# Shaping a minibinder for a VRR-NUC domain-containing protein

The target is a VRR-NUC domain-containing protein, and the site of interest is a stretch of helix and loop near the start of its chain.

Target sequence: MTALQILSEMERQDRIRKAPSMPPNYIIATKFKDSSANELTKSIIKFIQLNGGQAERINTMGRVVDKRKKFKDVLGFTRTIGSVEWQKGTGTKGSADISATIKGRSVKIEVKFGKDVQSEAQRQYQESVERSGGIYYIAKDFESFYRWYNEQFS

The 91-residue minibinder starts as: MSYKKLIKNLKELAKSIESSDDYDIDETLAIQDAFQDLMQVKKGSPEDKKEAKKLVRKLAKLLIKKAKKDDDNEQQIKILKKYIKEVKKSD

Co-folded model of the target and the binder:
């Protein structure tokens, strides 16, 4: 069983626990991927959350501001209608992609997909994090992240 | 929670599903949540219950059609078919 398959099973079990009236064989397992930087980031965040940690993306670039009408249905999904505008990002230059708190520790995770290399700004950010007592990790794929997480926090 | 509110949410989900031919796991998870709600909701008219069931069945069928474009979706298709079968038992 791959680490991504383990993550999928973790999510399925969490959904079973939250829906006791549903037969377990009616619960859909999400197929997690690490086939892009975005997919790897999503998988890492979900794994940390399912293990009781806190994690979120760091927005270091401008973002599209959604002035479209947003609504959440009773199913929990956000739906949108309207126009979209650009807004400046608020993250520190060179910052990691993910900020997390895991078992009381501040953790910053940089997603480095493919042949991407760490920039000078990113190296300076890493030094600042580690000097402050935080943990900095560079994730290239989900399997390596999974092994590192278990070695670091088990 | 009532059948009328579930129907409203399902109609909005239908707009999302019908707006694209691409399969979206989040829409499938929304149908799962709607099916769970159908099993638990007891407030509303028999007519609204029947309409909610028809909507869940319709949207599950649309998602199956999208999901068949990719072999990786076999589990989702199997489960969506179970929802359709369960909803039909009371028609």
């Amino acid at each position: 069983m791959t680490a991504l398959q383990i993550l999928s099973e973790m999510e399925r079990q969490d959904r079973i626990r939250k829906a006791p009236s549903m037969p377990p064989n009616y619960i859909i397992a999400t197929k997690f991927k690490d086939s892009s930087a975005n997919e790897l980031t999503k998988s890492i965040i979900k794994f940390i959350q399912l293990n009781g940690g806190q994690a979120e993306r760091i927005n270091t670039m401008g973002r599209v501001v959604d002035k479209r009408k947003k609504f959440k249905d009773v199913l929990g999904f956000t739906r949108t209608i309207g126009s979209v505008e650009w807004q400046k990002g608020t993250g520190t230059k060179g910052s990691a992609d993910i900020s997390a708190t895991i078992k009381g520790r501040s953790v910053k995770i940089e997603v480095k997909f493919g042949k991407d290399v760490q920039s000078e700004a990113q190296r300076q950010y890493q030094e600042s994090v580690e000097r402050s007592g935080g943990i900095y990790y560079i994730a290239k794929d989900f399997e390596s992240f999974y092994r590192w997480y278990n070695e670091q926090f088990s | 929670m009532s059948y009328k509110k579930l129907i409203k949410n399902l109609k909005e989900l239908a707009k999302s599903i019908e707006s694209s031919d691409d399969y979206d796991i989040d829409e499938t998870l929304a149908i799962q949540d709607a099916f769970q709600d159908l099993m638990q909701v007891k407030k509303g008219s028999p007519e609204d219950k029947k309409e909610a069931k028809k909507l869940v069945r319709k949207l599950a069928k649309l998602l199956i059609k999208k999901a068949k474009k990719d072999d990786d979706n076999e589990q989702q298709i199997k489960i969506l078919k179970k929802y359709i079968k369960e909803v039909k038992k009371s028609d």

The site includes the target's Arg15, Asn25 and Tyr26 in helices, and its Ala19, Ser21, Met22 and Ile27 through Lys31 in loops. All structures and binding effects here are computed, and would take experiments to confirm.

## Lys82Ile

Lys82, in binder helix 4, has no assignable contacts because the starting design has no reliable placement on the target. Does Lys82Ile improve predicted binding, or is it a liability?

Neither; it's neutral. Replacing this charge with a hydrophobic side chain leaves the placement unresolved, and the starting design remains the current lead.

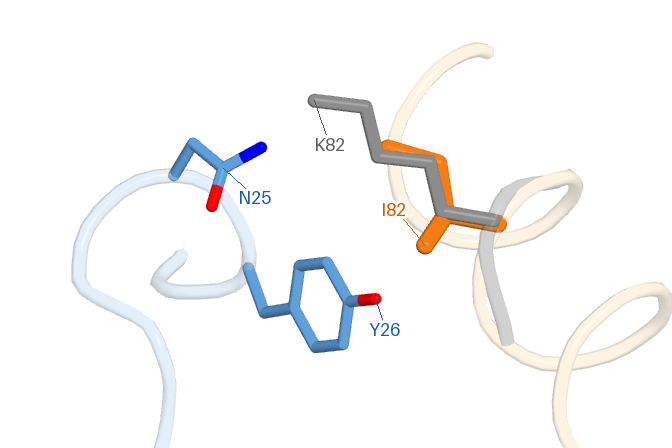
Lys82Ile beside target Asn25 and Tyr26, with the old side chain gray, the new one orange and target residues blue. The close-ups each come from a single predicted structure, whose polar contacts are dashed; the discussion ignores those that don't recur across predictions.

## Asp37Lys

Asp37, in binder helix 2, likewise has no known partner. If the binder carried Asp37Lys, would its predicted binding get stronger?

No, it would weaken, so the charge reversal is dropped. With docking still uncertain, contacts cannot explain why.

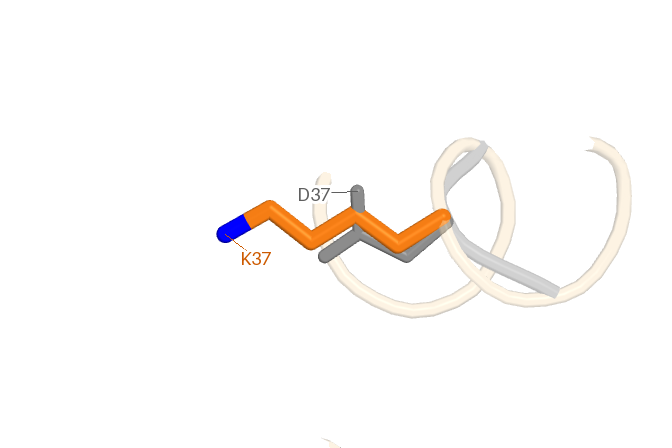
Asp37Lys, with the old binder overlaid on the new pose and no target residue nearby.

## Leu29His

Leu29 also sits in binder helix 2, its contacts undefined. Is the modelled interaction likely to be reinforced by Leu29His?

Yes, likely reinforced, and this becomes the current lead. A defined pose appears, in which His29 rests against target Arg15 and Ile28, hydrogen-bonding to Arg15 and the Ile28 backbone. Histidine can both pack and form directional bonds, which may fix the binder's position as leucine cannot.

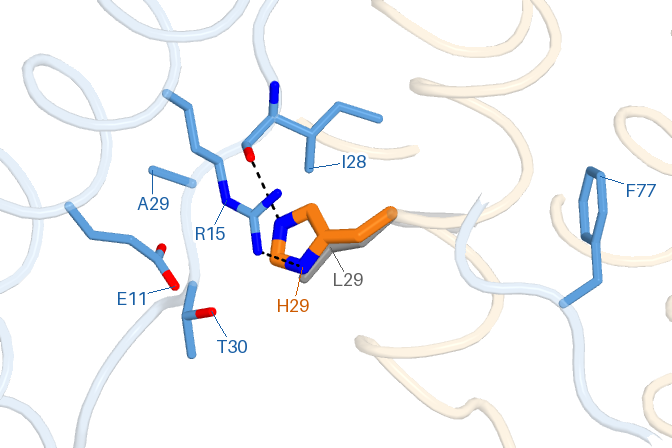
Leu29His among target Arg15, Ile28, Ala29 and Thr30.

## Asn9Tyr/Leu13Lys/Phe35Met/Ile79Lys

The binder's Asn9 and Leu13 (helix 1) make no lasting target contact. Its Phe35 (helix 2) touches target Met22 and Tyr26, and its Ile79 (helix 4) touches target Tyr26 and Ile28. Does Asn9Tyr/Leu13Lys/Phe35Met/Ile79Lys improve binding, or is it a liability?

It's a predicted liability and is discarded. Met35 keeps target Met22 but loses Tyr26, while Lys79 bonds to the target backbone at Asn25 and Ile27. Lost aromatic packing or a charge in a hydrophobic patch could outweigh those bonds, but no mutation is isolated.

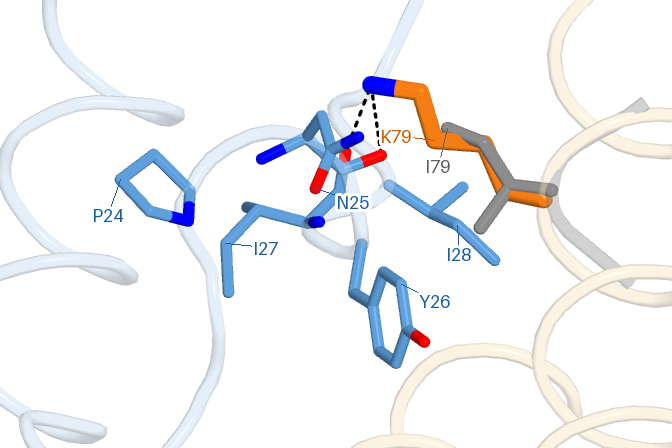
Ile79Lys beside target Asn25, Tyr26, Ile27 and Ile28.

## Ala30Phe

Ala30, in binder helix 2, has no consistent target partner. Would Ala30Phe make the computed binding stronger?

No, it would weaken, so alanine stays. Phe30 finds no steady contact and the binder shifts, perhaps to accommodate the bulky ring.

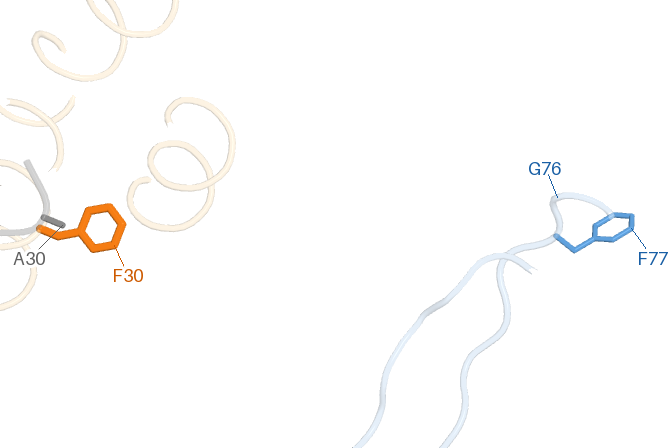
Ala30Phe near target Gly76 and Phe77.

## Ile25Gln

Ile25, in binder helix 2, leans on target Thr30. Is the interaction likely to be reinforced by Ile25Gln?

Yes, the prediction improves, and the mutation is kept. Gln25 still touches target Thr30, reaches Lys31 and bonds to its backbone. A polar amide seems to suit this loop, even though some packing elsewhere, against target Ser21, Met22 and Ile28, is lost.

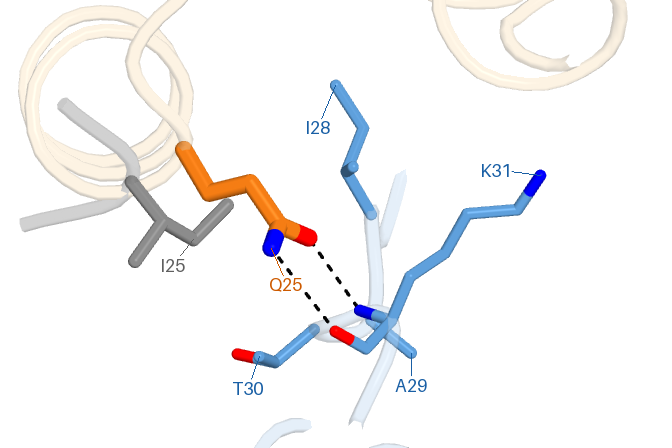
Ile25Gln alongside target Ile28 through Lys31.

## Thr28Ala

The binder's Thr28, in helix 2, lies against the target's Ile28. Does Thr28Ala improve binding, or is it a liability?

It improves predicted binding and joins the current lead. Alanine only grazes target Ile28, but binder His29 regains its packing there. Binder Gln76 and Lys82 also bond to the backbones of target Ala29 and Asn25, respectively. The smaller side chain may let its neighbors settle closer.

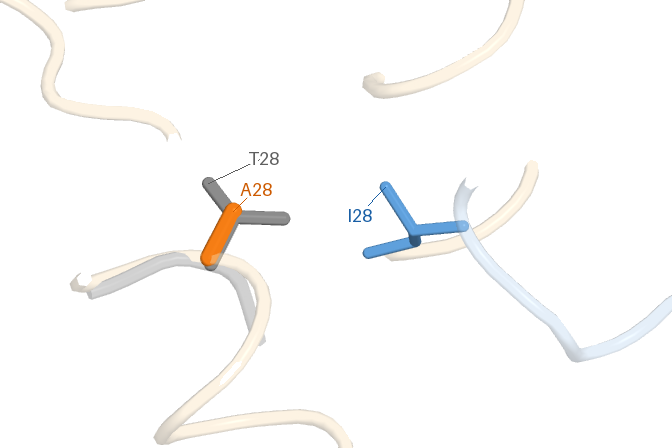
Thr28Ala next to target Ile28.

## Ile79Val

The binder's Ile79 contacts target Tyr26 and Ile28. If the binder carried Ile79Val, would its modelled binding get stronger?

No, it would stay about the same, and the current lead stands. Valine keeps both partners and adds target Ile27. Elsewhere, bonds to target Lys31 appear and the bond to the Asn25 backbone goes. A slightly smaller hydrophobic side chain appears sufficient.

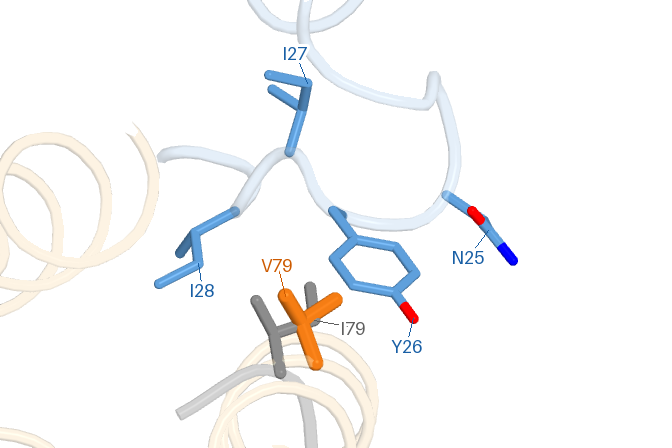
Ile79Val beside target Asn25 through Ile28.

## Gln36Phe/Gln76Ala/Ile79Thr/Lys82Glu

Binder Gln36, in helix 2, touches target Met22. In binder helix 4, Gln76, Ile79 and Lys82 together cover target Tyr26 and Ile28 and bond to the Asn25 and Ala29 backbones. Is Gln36Phe/Gln76Ala/Ile79Thr/Lys82Glu likely to reinforce the interaction?

No, it is predicted to undermine it severely and is rejected. The binder no longer docks reliably. Removing hydrogen-bonding groups while making a hydrophobic contact more polar may be responsible, though the effects cannot be separated.

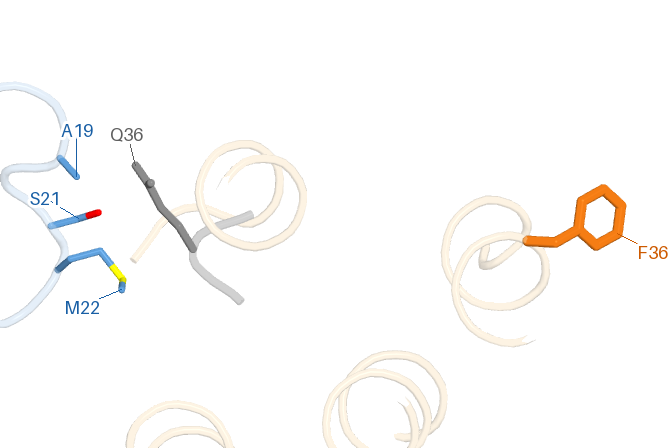
Gln36Phe, overlaid on the earlier pose, near target Ala19, Ser21 and Met22.

## Ala34Gly

Ala34, in binder helix 2, makes no sustained target contact. Does Ala34Gly help binding, or is it a liability?

Neither; it's neutral in the prediction and is not kept. Glycine has no partner either. Binder Gln76 loses its target contacts while binder Ala28 gains packing against target Ile28, with no clear net effect.

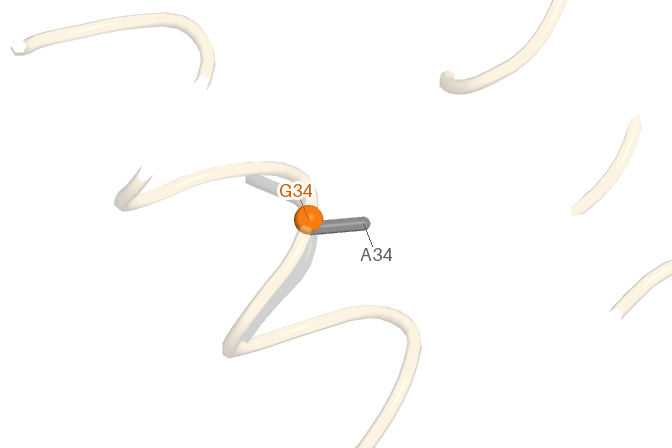
Ala34Gly, with no target residue close enough to show.

## Gln32Phe

Gln32, in binder helix 2, touches target Ile27 and bonds to the Ile28 backbone. With Gln32Phe, would binding be expected to get stronger?

No, it would stay about the same, so glutamine remains. The ring spreads over target Ala19, Met22, Tyr26 and Ile27 but cannot make that bond, and binder Gln76 and Lys82 lose their bonds to the target backbone. Added packing may just offset these losses.

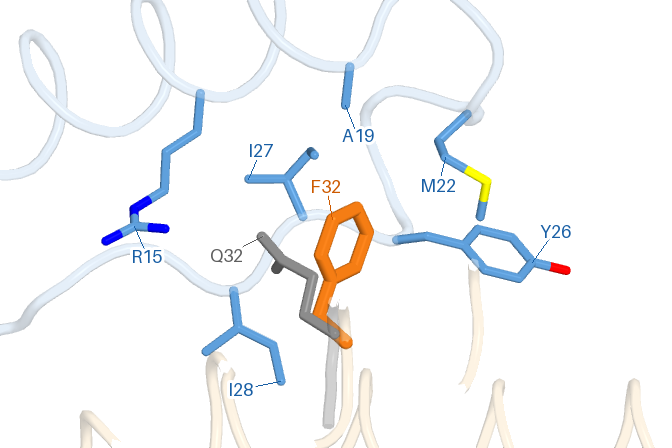
Gln32Phe among target Ala19, Met22, Tyr26, Ile27 and Ile28.

## Gln32Ser/Gln76His/Ile79Val/Lys82Ile

Binder Gln32, Gln76 and Lys82 bond to the target backbone at Ile28, Ala29 and Asn25, respectively, while binder Ile79 meets target Tyr26 and Ile28. Is the modelled interaction likely to be reinforced by Gln32Ser/Gln76His/Ile79Val/Lys82Ile?

Yes, likely reinforced, and all four carry forward. His76 preserves the bond to target Ala29 and touches Ile28 and Lys31, and the binder loop at Asp72 and Asn73 now bonds to that lysine. Val79 and Ile82 both contact target Tyr26, while Ser32 only brushes the target. A better hold on target Lys31 may contribute, but no single mutation can be credited; Ile79Val and Lys82Ile alone are neutral in earlier designs.

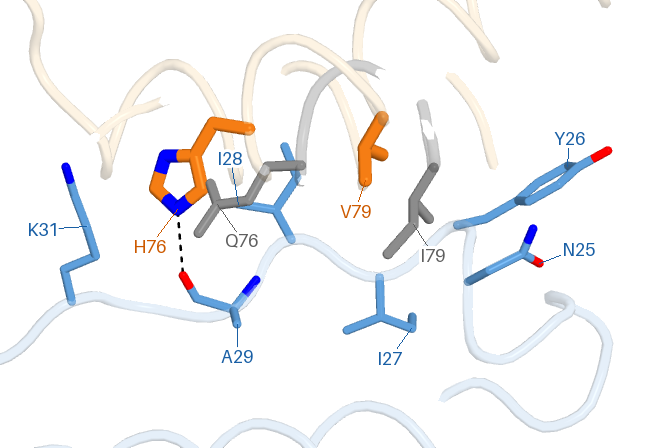
Ile79Val and Gln76His along target Asn25 through Ala29 and Lys31.

## Leu10Val

Leu10, in binder helix 1, has no regular contact with the target. Does Leu10Val improve computed binding, or is it a liability?

Neither, and leucine stays. Valine also lies outside the interface, which probably explains why this conservative mutation matters little.

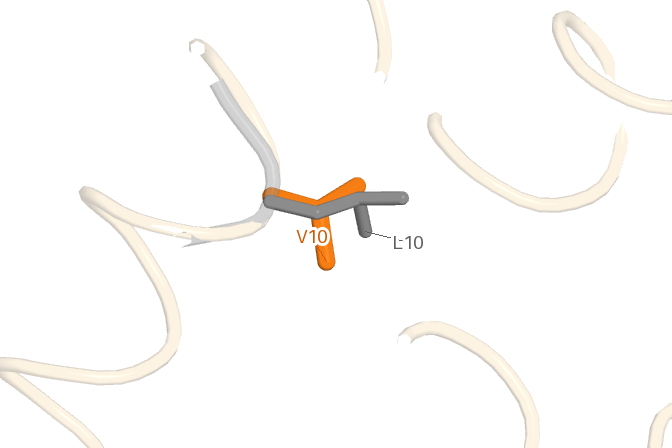
Leu10Val, with the old binder overlaid on the new pose and no target residue nearby.

## Glu86Ala

Glu86, in binder helix 4, touches and hydrogen-bonds to target Tyr26. If the binder carried Glu86Ala, would its predicted binding strengthen?

No, it would stay about the same, and the current lead is unchanged. Alanine hardly reaches the tyrosine, suggesting that the bond adds little, perhaps because water competes for it.

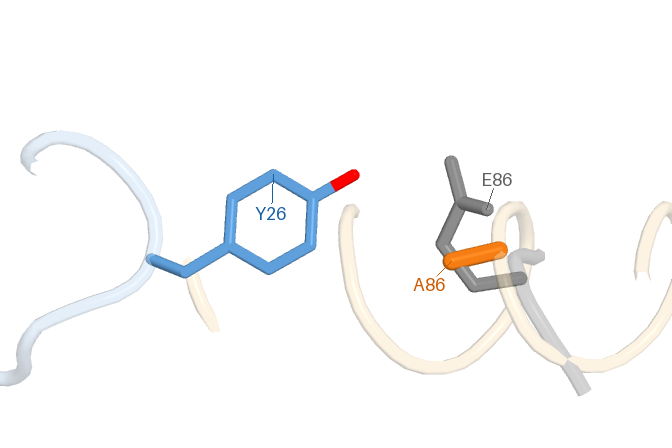
Glu86Ala beside target Tyr26.

## Asn73Gln

Asn73, in a binder loop, hydrogen-bonds to target Lys31. Is Asn73Gln likely to reinforce the interaction?

No, predicted binding is far weaker, so asparagine stays. Gln73 has no stable partner and the pose shifts. Binder Asp72 loses its bond to target Lys31, and binder Gln75 its bonds to the target backbone. Glutamine offers the same amide one carbon farther out, so reach appears critical.

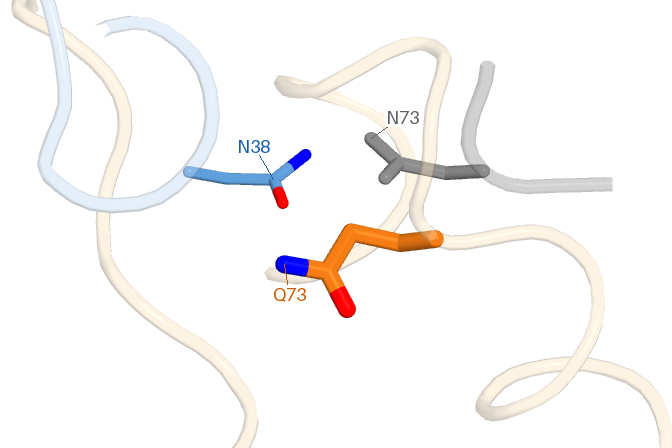
Asn73Gln near target Asn38, with the old binder overlaid on the new pose.

## His76Phe

His76, in binder helix 4, contacts target Ile28 and Lys31 and bonds to the Ala29 backbone. Does His76Phe improve binding, or is it a liability?

It's a predicted liability and is dropped. Phenylalanine keeps the packing but loses the bond. The binder loop's bonds to target Lys31 also go, as does binder Gln75's to target Ile27. Histidine's ring nitrogens probably help organize this polar network.

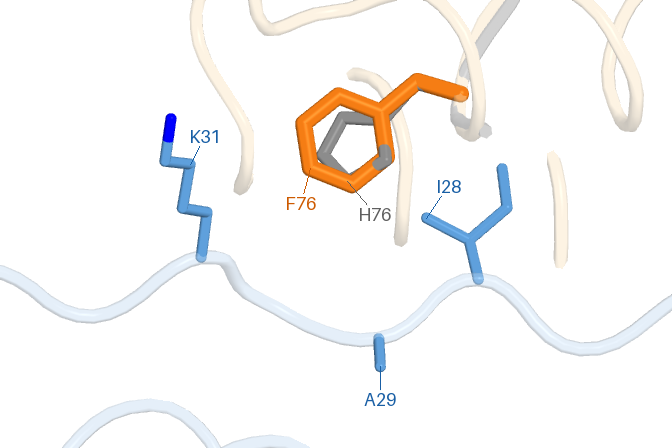
His76Phe beside target Ile28, Ala29 and Lys31.

## Asn9Trp/Gln75Val/Val79Thr/Glu86Trp

Binder Asn9 has no steady partner. In binder helix 4, Gln75 bonds to the backbones of target Ile27 and Ala29, while binder Val79 and Glu86 both meet target Tyr26. Would Asn9Trp/Gln75Val/Val79Thr/Glu86Trp make modelled binding stronger?

No, it would weaken, and the set is rejected. The pose moves and Trp9 reaches target Arg79, Thr80 and Ile81. Binder Thr79 keeps valine's partners, but Val75 loses contact, Trp86 only skims target Tyr26, and the loop's bonds to target Lys31 vanish. Lost hydrogen bonds plausibly outweigh the new packing, though no mutation can be singled out.

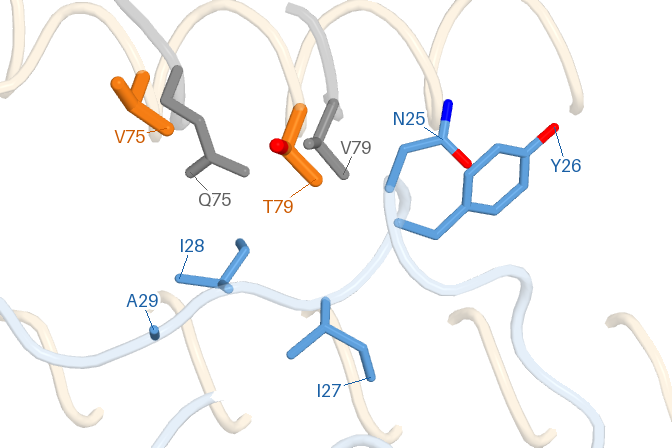
Val79Thr and Gln75Val along target Asn25 through Ala29.

## What this target wants from a binder

The best design carries Ile25Gln/Thr28Ala/Leu29His/Gln32Ser/Gln76His/Ile79Val/Lys82Ile. It is predicted to bind far better than the start, with a confidently modelled interface.

Its sequence: MSYKKLIKNLKELAKSIESSDDYDQDEAHAISDAFQDLMQVKKGSPEDKKEAKKLVRKLAKLLIKKAKKDDDNEQHIKVLKIYIKEVKKSD

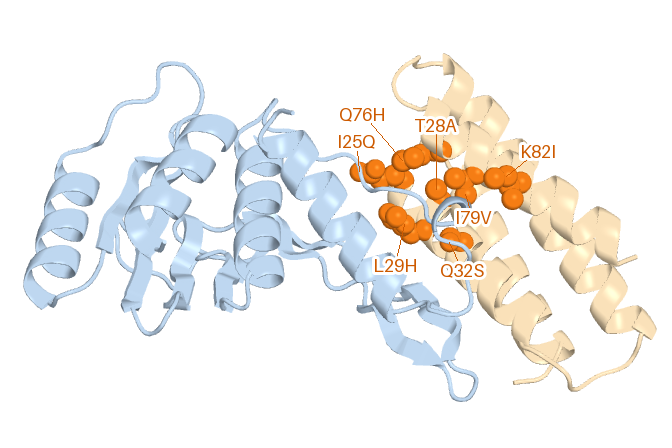
The final complex, with the target pale blue, the binder pale orange and side chains that differ from the start as orange spheres.

The predictions favor covering the target's Met22, Tyr26 and Ile28 with hydrophobic and aromatic side chains from helices 2 and 4, here the binder's Phe35, Val79, Leu80, Ile82 and Tyr83. Isoleucine and valine serve about equally at binder position 79, and a small alanine is favored over threonine at 28.

Around that patch, they favor polar groups of the right reach. The binder's His29 bonds to target Arg15 and Thr30, its Gln25, Gln75 and His76 bond to the target loop's backbone, and its Asp72 backbone and Asn73 hold target Lys31. The bond from binder Glu86 looks dispensable.

On the binder, the predictions argue against lengthening Asn73, putting phenylalanine at 30 or 76, and reversing the charge at 37. Lysine or threonine at 79 is also suspect, though each appears only in combinations. Extra packing brings no predicted gain in these trials when it costs the binder hydrogen bonds to the target backbone without a better hold on Lys31 in return.